User: An aspartate on a loop, right after a proline, marks this site on a CENP-V/GFA domain-containing protein from Sphingomonadales.

The target: MTSRIAHCHCRQLQITTSGEPYAVVMCHCRGCQQRTGAPFGVGAYFKLSDYKIAGKSNPYVRTGASGSPFENRFCPDCGTTVYWLTPFHPDGIGIATGCFEGDDLPAPSRSVWESERHQWVDVPAKDRWLEGRGGAKVAE

The starting antibody Fv: VH: QVQLVQSGAEVKKPGSSVKVSCKASGYTFTDSSMHWVRQAPGQGLEWIGVISPSRDDTAYNQKFKGRATITADKSTSTAYMELSSLRSEDTAVYYCARATWIIADVALVTDVWGQGTLVTVSS VL: QIQLTQSPSSLSASVGDRVTITCSASSSVEYLYWYQQKPGKAPKAWIYKASNLESGVPSRFSGSGSGTDYTLTISSLQPEDFATYYCQQRYVSRLTFGGGTKVEIK

How do they meet?

Model: The structures and outcomes here, however plausible, are computed rather than measured. Numbering is sequential along each chain; binder residues carry VH or VL, and all others are the target's. That aspartate, Asp91, hydrogen-bonds to VH Ser52. VH Asp57 bonds to Leu48 and Ser49, while VH Trp101 rests on Leu85, Thr86 and Pro87.

User: What verdict would you give VH aspartate 31 to arginine with VH tryptophan 101 to tyrosine?

Model: Unfavourable; predicted binding goes down. VH Asp31 only grazes Pro90, whereas the tryptophan covers Leu85 through Pro87. A smaller ring may cover less, but no reliable pose emerges, and neither substitution can be blamed alone.

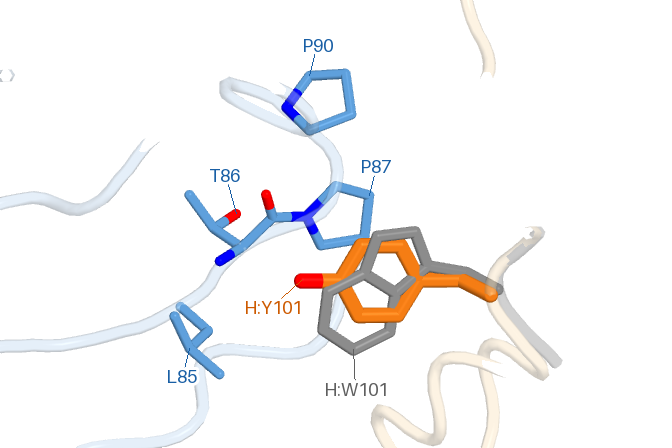
VH tryptophan 101 to tyrosine, old side chain gray and new orange, with the target's Leu85, Pro87 and Pro90 in blue. In every panel, a dashed line is a polar contact in that particular model; the description keeps to bonds found in a majority of the models.

User: Does VH serine 33 to aspartate with VH arginine 55 to methionine give a stronger binder?

Model: No, it's predicted weaker. The serine brushes Asp91 and the arginine leans on Tyr22. An acid near Asp91 could be repelled, though the variant's placement is uncertain.

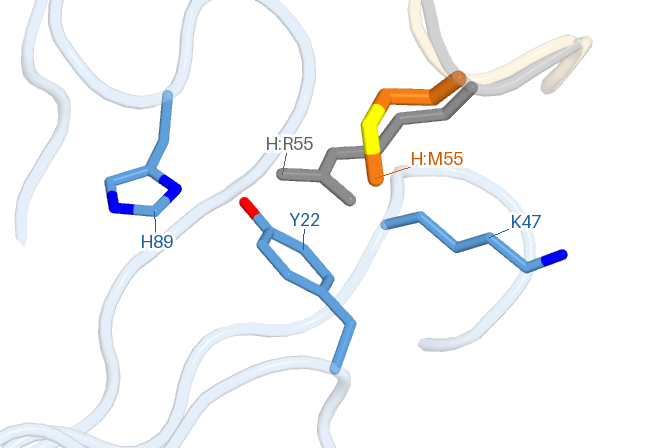
VH arginine 55 to methionine, overlaid on the earlier pose near Tyr22 and Lys47.

User: Does VH isoleucine 103 to glutamine make a better binder?

Model: No, a worse one in prediction. Isoleucine lies against Pro69 and Pro87, whose nonpolar rings probably suit an amide less. There is no dependable pose to confirm that.

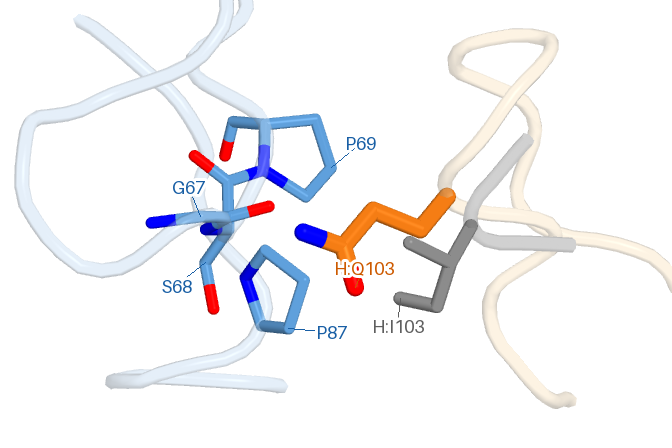
VH isoleucine 103 to glutamine, overlaid on the earlier pose near Pro69 and Pro87.

User: I'm thinking about VH arginine 55 to tyrosine with VH tryptophan 101 to glutamine. Worth it?

Model: Not for binding; little change is expected. The binder sits differently, with VH position 55 trading Tyr22 for Phe88 and Arg133, and VH position 101 leaving the Leu85 stretch for Pro69. New contacts may offset lost ones. The start remains the incumbent, the design each round builds on.

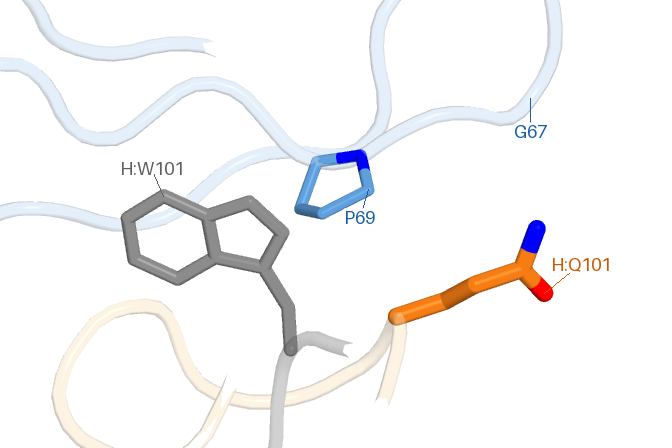
VH tryptophan 101 to glutamine near Gly67 and Pro69, with the old binder overlaid on the new pose.

User: Is VL serine 93 to tyrosine worth pursuing?

Model: Yes, it's predicted to bind far better, and becomes the incumbent. Serine has no lasting contact. Tyrosine nestles against Leu48, Leu85, Pro90, Asp91 and Gly92, hydrogen-bonding to the backbone of Pro90 and Gly92. The ring seems to fill a nonpolar hollow while its hydroxyl secures the loop. VH Trp101 also gains a backbone bond to Pro90, although VL Tyr31 loses its bond to Glu71.

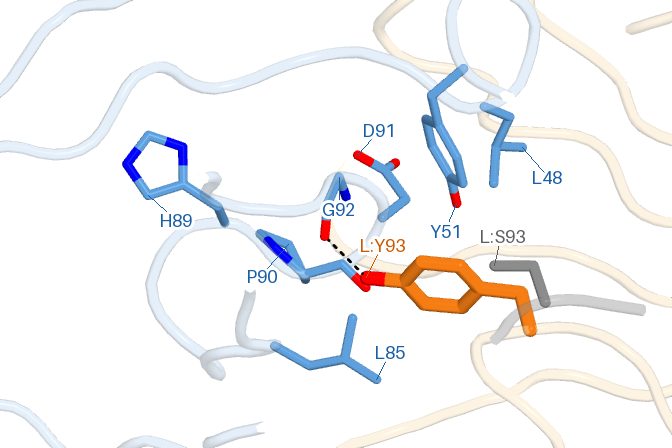
VL serine 93 to tyrosine among Leu48, Leu85, Pro90 and Gly92.

User: Is VL tyrosine 31 to valine with VL tyrosine 93 to arginine an upgrade?

Model: No, a large predicted downgrade. Valine gives up Pro59, Val61 and Glu71. Arginine still touches Leu48 and bonds to the loop backbone, but lacks the ring's wider packing. Either loss could matter.

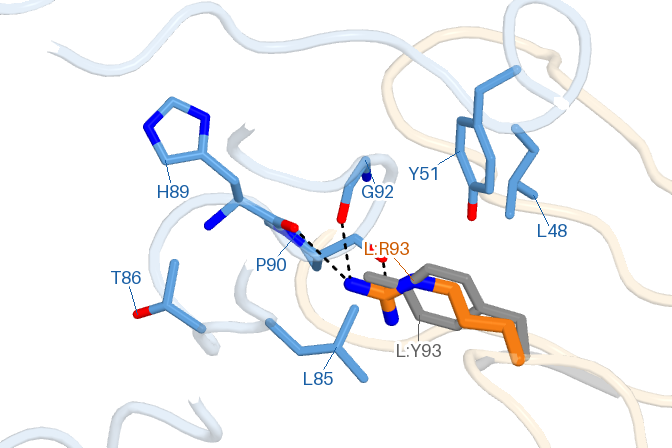
VL tyrosine 93 to arginine beside Leu48, His89, Pro90 and Gly92.

User: What's the verdict on VH arginine 55 to methionine with VL arginine 90 to asparagine?

Model: Unfavourable; modelled binding falls. The pose changes, and VH position 55 leaves Tyr22 and Lys47 for Phe88 and His89. VL Asn90 removes a like charge near Arg73, but also a salt bridge to Glu71, which may cost more.

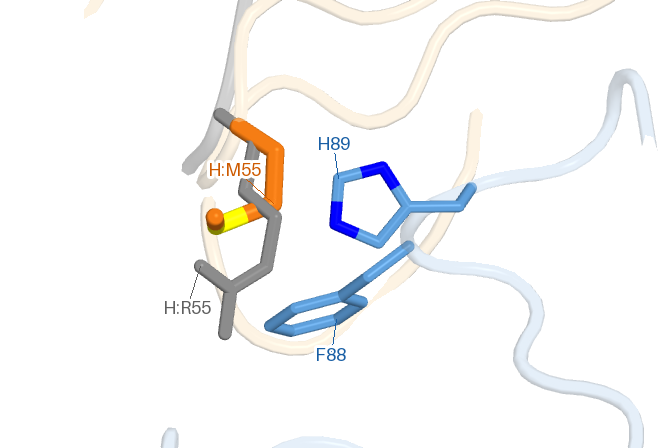
VH arginine 55 to methionine near Phe88 and His89, with the old binder overlaid on the new pose.

User: Is the variant with VH aspartate 57 to serine and VL tyrosine 31 to alanine stronger?

Model: No, it's predicted far weaker. The aspartate's hydrogen bonds to Leu48 and Ser49 vanish, and serine meets Phe88 and Pro90 in another pose. Alanine holds none of the tyrosine's contacts, so both chains lose a foothold.

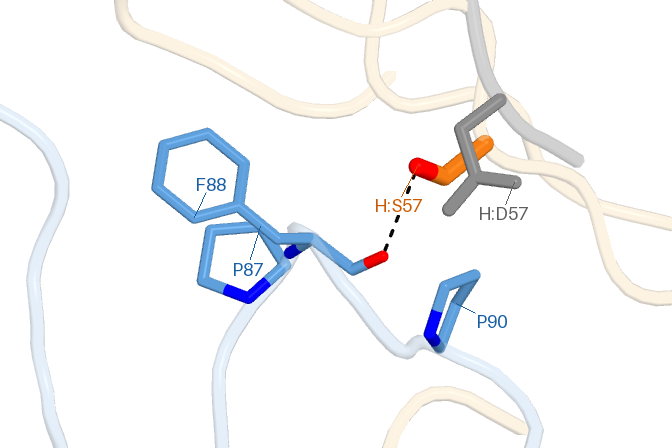
VH aspartate 57 to serine near Phe88 and Pro90, with the old binder overlaid on the new pose.

User: Does VL tyrosine 93 to valine improve the binder?

Model: No, it's computed to be far worse. Valine reaches only Leu48, and the loop's backbone bonds disappear, including the one from VH Trp101. This lone substitution suggests that hydrophobicity without reach or a polar tip is insufficient.

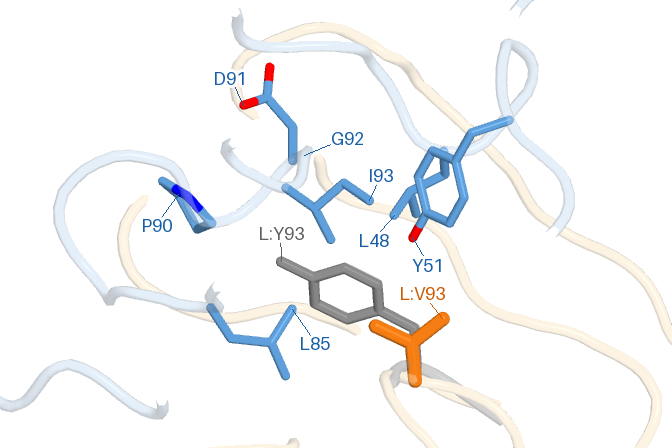
VL tyrosine 93 to valine with Leu48, Leu85 and Pro90.

User: How about VH arginine 55 to phenylalanine? Worth it?

Model: Probably not; binding is predicted to fall. Contact again moves from Tyr22 and Lys47 to Phe88 and His89 as the binder repositions. The flexible, charged arginine may help maintain the incumbent's orientation.

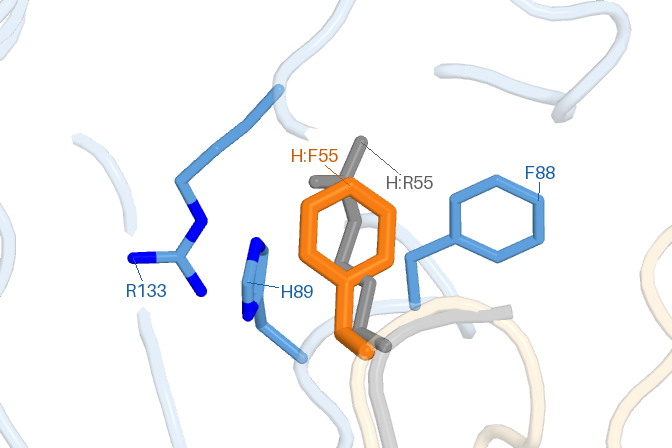
VH arginine 55 to phenylalanine near Phe88 and His89, with the old binder overlaid on the new pose.

User: Is VH threonine 58 to alanine with VL tyrosine 93 to alanine worth pursuing?

Model: No, modelled binding is far worse. The threonine only skims Leu48 and Ser49, so has little to lose. VL Ala93 keeps just a faint touch on Leu48. Given the valine result, the missing tyrosine is the likelier cause.

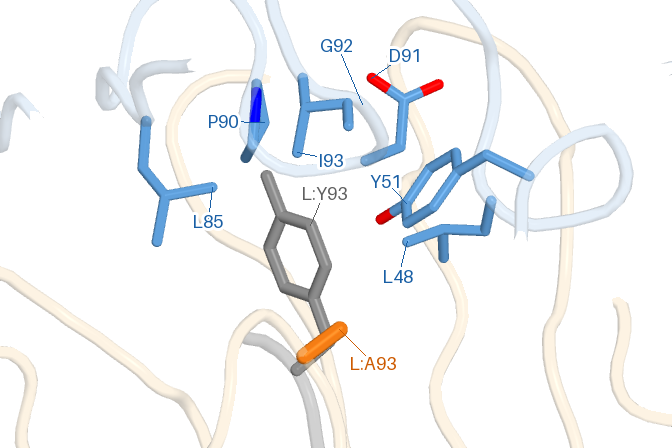
VL tyrosine 93 to alanine with Leu48, Leu85 and Pro90.

User: Is VH serine 33 to methionine with VL tyrosine 31 to histidine an upgrade?

Model: Yes, a predicted upgrade, and both join the incumbent. Methionine presses on Leu48 and Asp91, where serine hardly reaches. Histidine sheds Pro59 and Val61 but hydrogen-bonds to Glu71. VH Arg55 also gains a salt bridge to Asp91. The credit can't be divided between the substitutions.

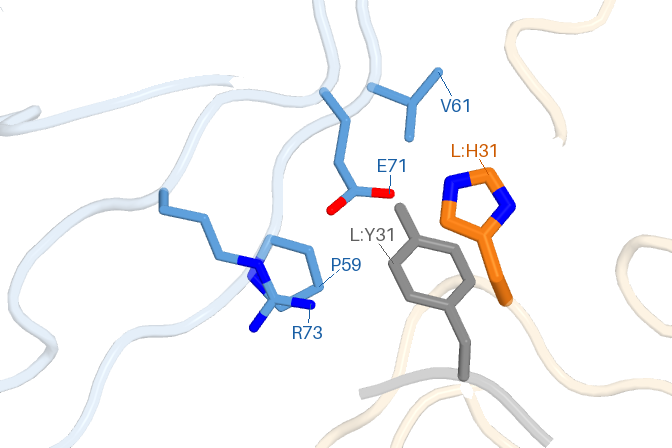
VL tyrosine 31 to histidine beside Pro59, Val61 and Glu71.

User: Your verdict on VH arginine 55 to valine with VH aspartate 57 to valine?

Model: Unfavourable; expected binding drops. Valine side chains can supply neither the salt bridge to Asp91 nor the hydrogen bonds to Leu48 and Ser49. Both settle against Phe88 in an altered pose.

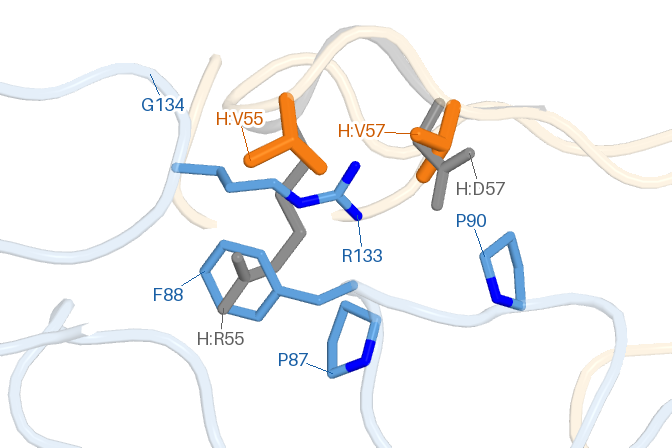
VH arginine 55 and aspartate 57 to valine near Phe88 and Pro90, with the old binder overlaid on the new pose.

User: Is the VH methionine 33 to arginine variant stronger?

Model: No, it's predicted much weaker. Arginine gains a salt bridge to Asp91 and a backbone bond to Pro90, but abandons Leu48, and VH Trp101 loses its hold on Pro90. The arginine may compete with the tryptophan for that loop, so an attractive charge pair can carry a cost nearby.

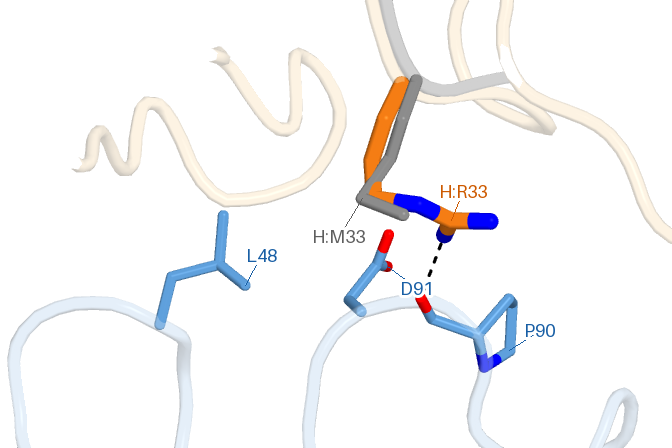
VH methionine 33 to arginine beside Leu48, Pro90 and Asp91.

User: Does VH serine 54 to aspartate with VL tyrosine 93 to phenylalanine make a better binder?

Model: No, a far worse one by prediction. The pose shifts, and VH position 54 exchanges a hydrogen bond to Asp91 for contact with Phe88. VL Phe93 still touches Leu85 and Pro90 but makes no backbone bonds. Repulsion between acids, the missing hydroxyl or both could be responsible.

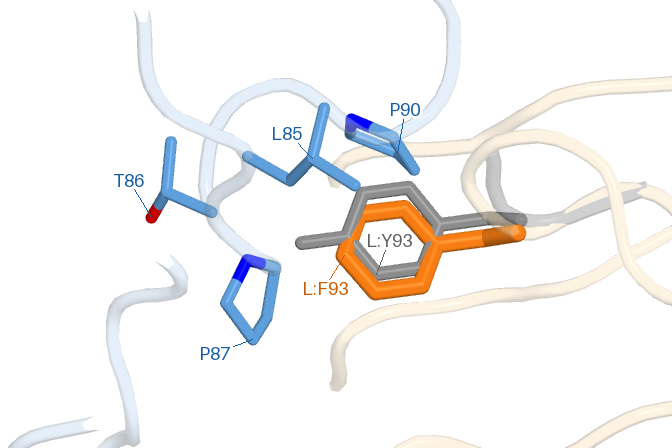
VL tyrosine 93 to phenylalanine near Leu85, Pro87 and Pro90, with the old binder overlaid on the new pose.

User: I'm considering VL tyrosine 91 to leucine with VL valine 92 to histidine. Worth it?

Model: Probably, yes. A gain is predicted, and both are kept. Leucine surrenders hydrogen bonds to Ser57 and Tyr83. Where valine touches Tyr83 and Leu85, histidine fits against Tyr51, Ile53 and Leu85 and hydrogen-bonds to Tyr51. Elsewhere, VH Asp57 gains a salt bridge to Lys47 and VH Ser54 releases Asp91. The gains apparently outweigh the losses, though neither substitution is tested alone.

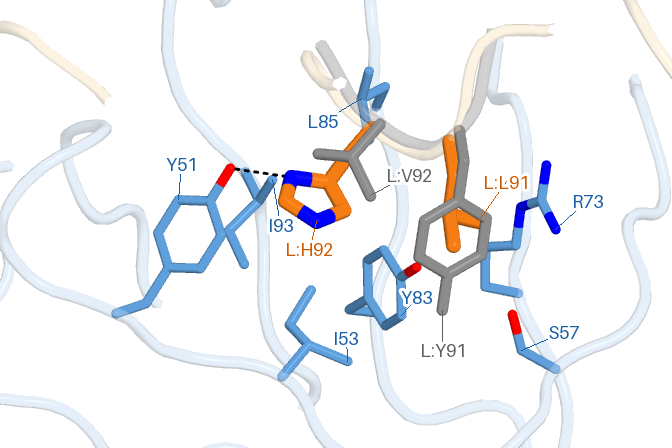
VL tyrosine 91 to leucine and valine 92 to histidine among Tyr51, Ile53, Tyr83 and Leu85.

User: Which design is best overall?

Model: The one combining VH Met33 with VL His31, Leu91, His92 and Tyr93, which is predicted to bind far better than the start and has a confidently modelled interface.

Its sequence: VH: QVQLVQSGAEVKKPGSSVKVSCKASGYTFTDSMMHWVRQAPGQGLEWIGVISPSRDDTAYNQKFKGRATITADKSTSTAYMELSSLRSEDTAVYYCARATWIIADVALVTDVWGQGTLVTVSS VL: QIQLTQSPSSLSASVGDRVTITCSASSSVEHLYWYQQKPGKAPKAWIYKASNLESGVPSRFSGSGSGTDYTLTISSLQPEDFATYYCQQRLHYRLTFGGGTKVEIK

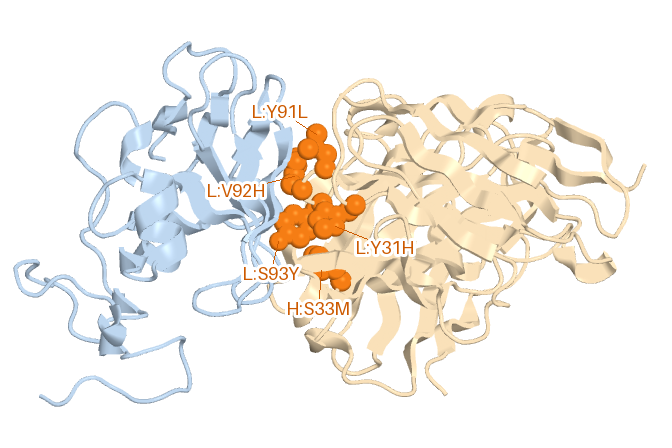
The whole final complex, target pale blue and binder pale orange, with side chains that differ from the start as orange spheres.

User: What does this target want from a binder?

Model: Above all, the predictions favour tyrosine at VL 93, with its ring against Leu48 and Leu85 and hydrogen bonds to the backbone of Pro90 and Gly92. Around it, they favour nonpolar bulk from VH Met33, VH Trp101 and VH Ile103, and polar rings at VL His31 and VL His92 that bond to Glu71 and Tyr51. The preferred design also pairs charges: VH Arg55 with Asp91, VH Asp57 with Lys47, and VL Arg90 with Glu71. Several of these preferences rest on paired substitutions and are less certain.

The predictions argue against shortening VL Tyr93, putting arginine at VH 33 or glutamine at VH 103, and making VH 55 nonpolar. More tentatively, they discourage removing VH Asp57 or placing another acid beside Asp91.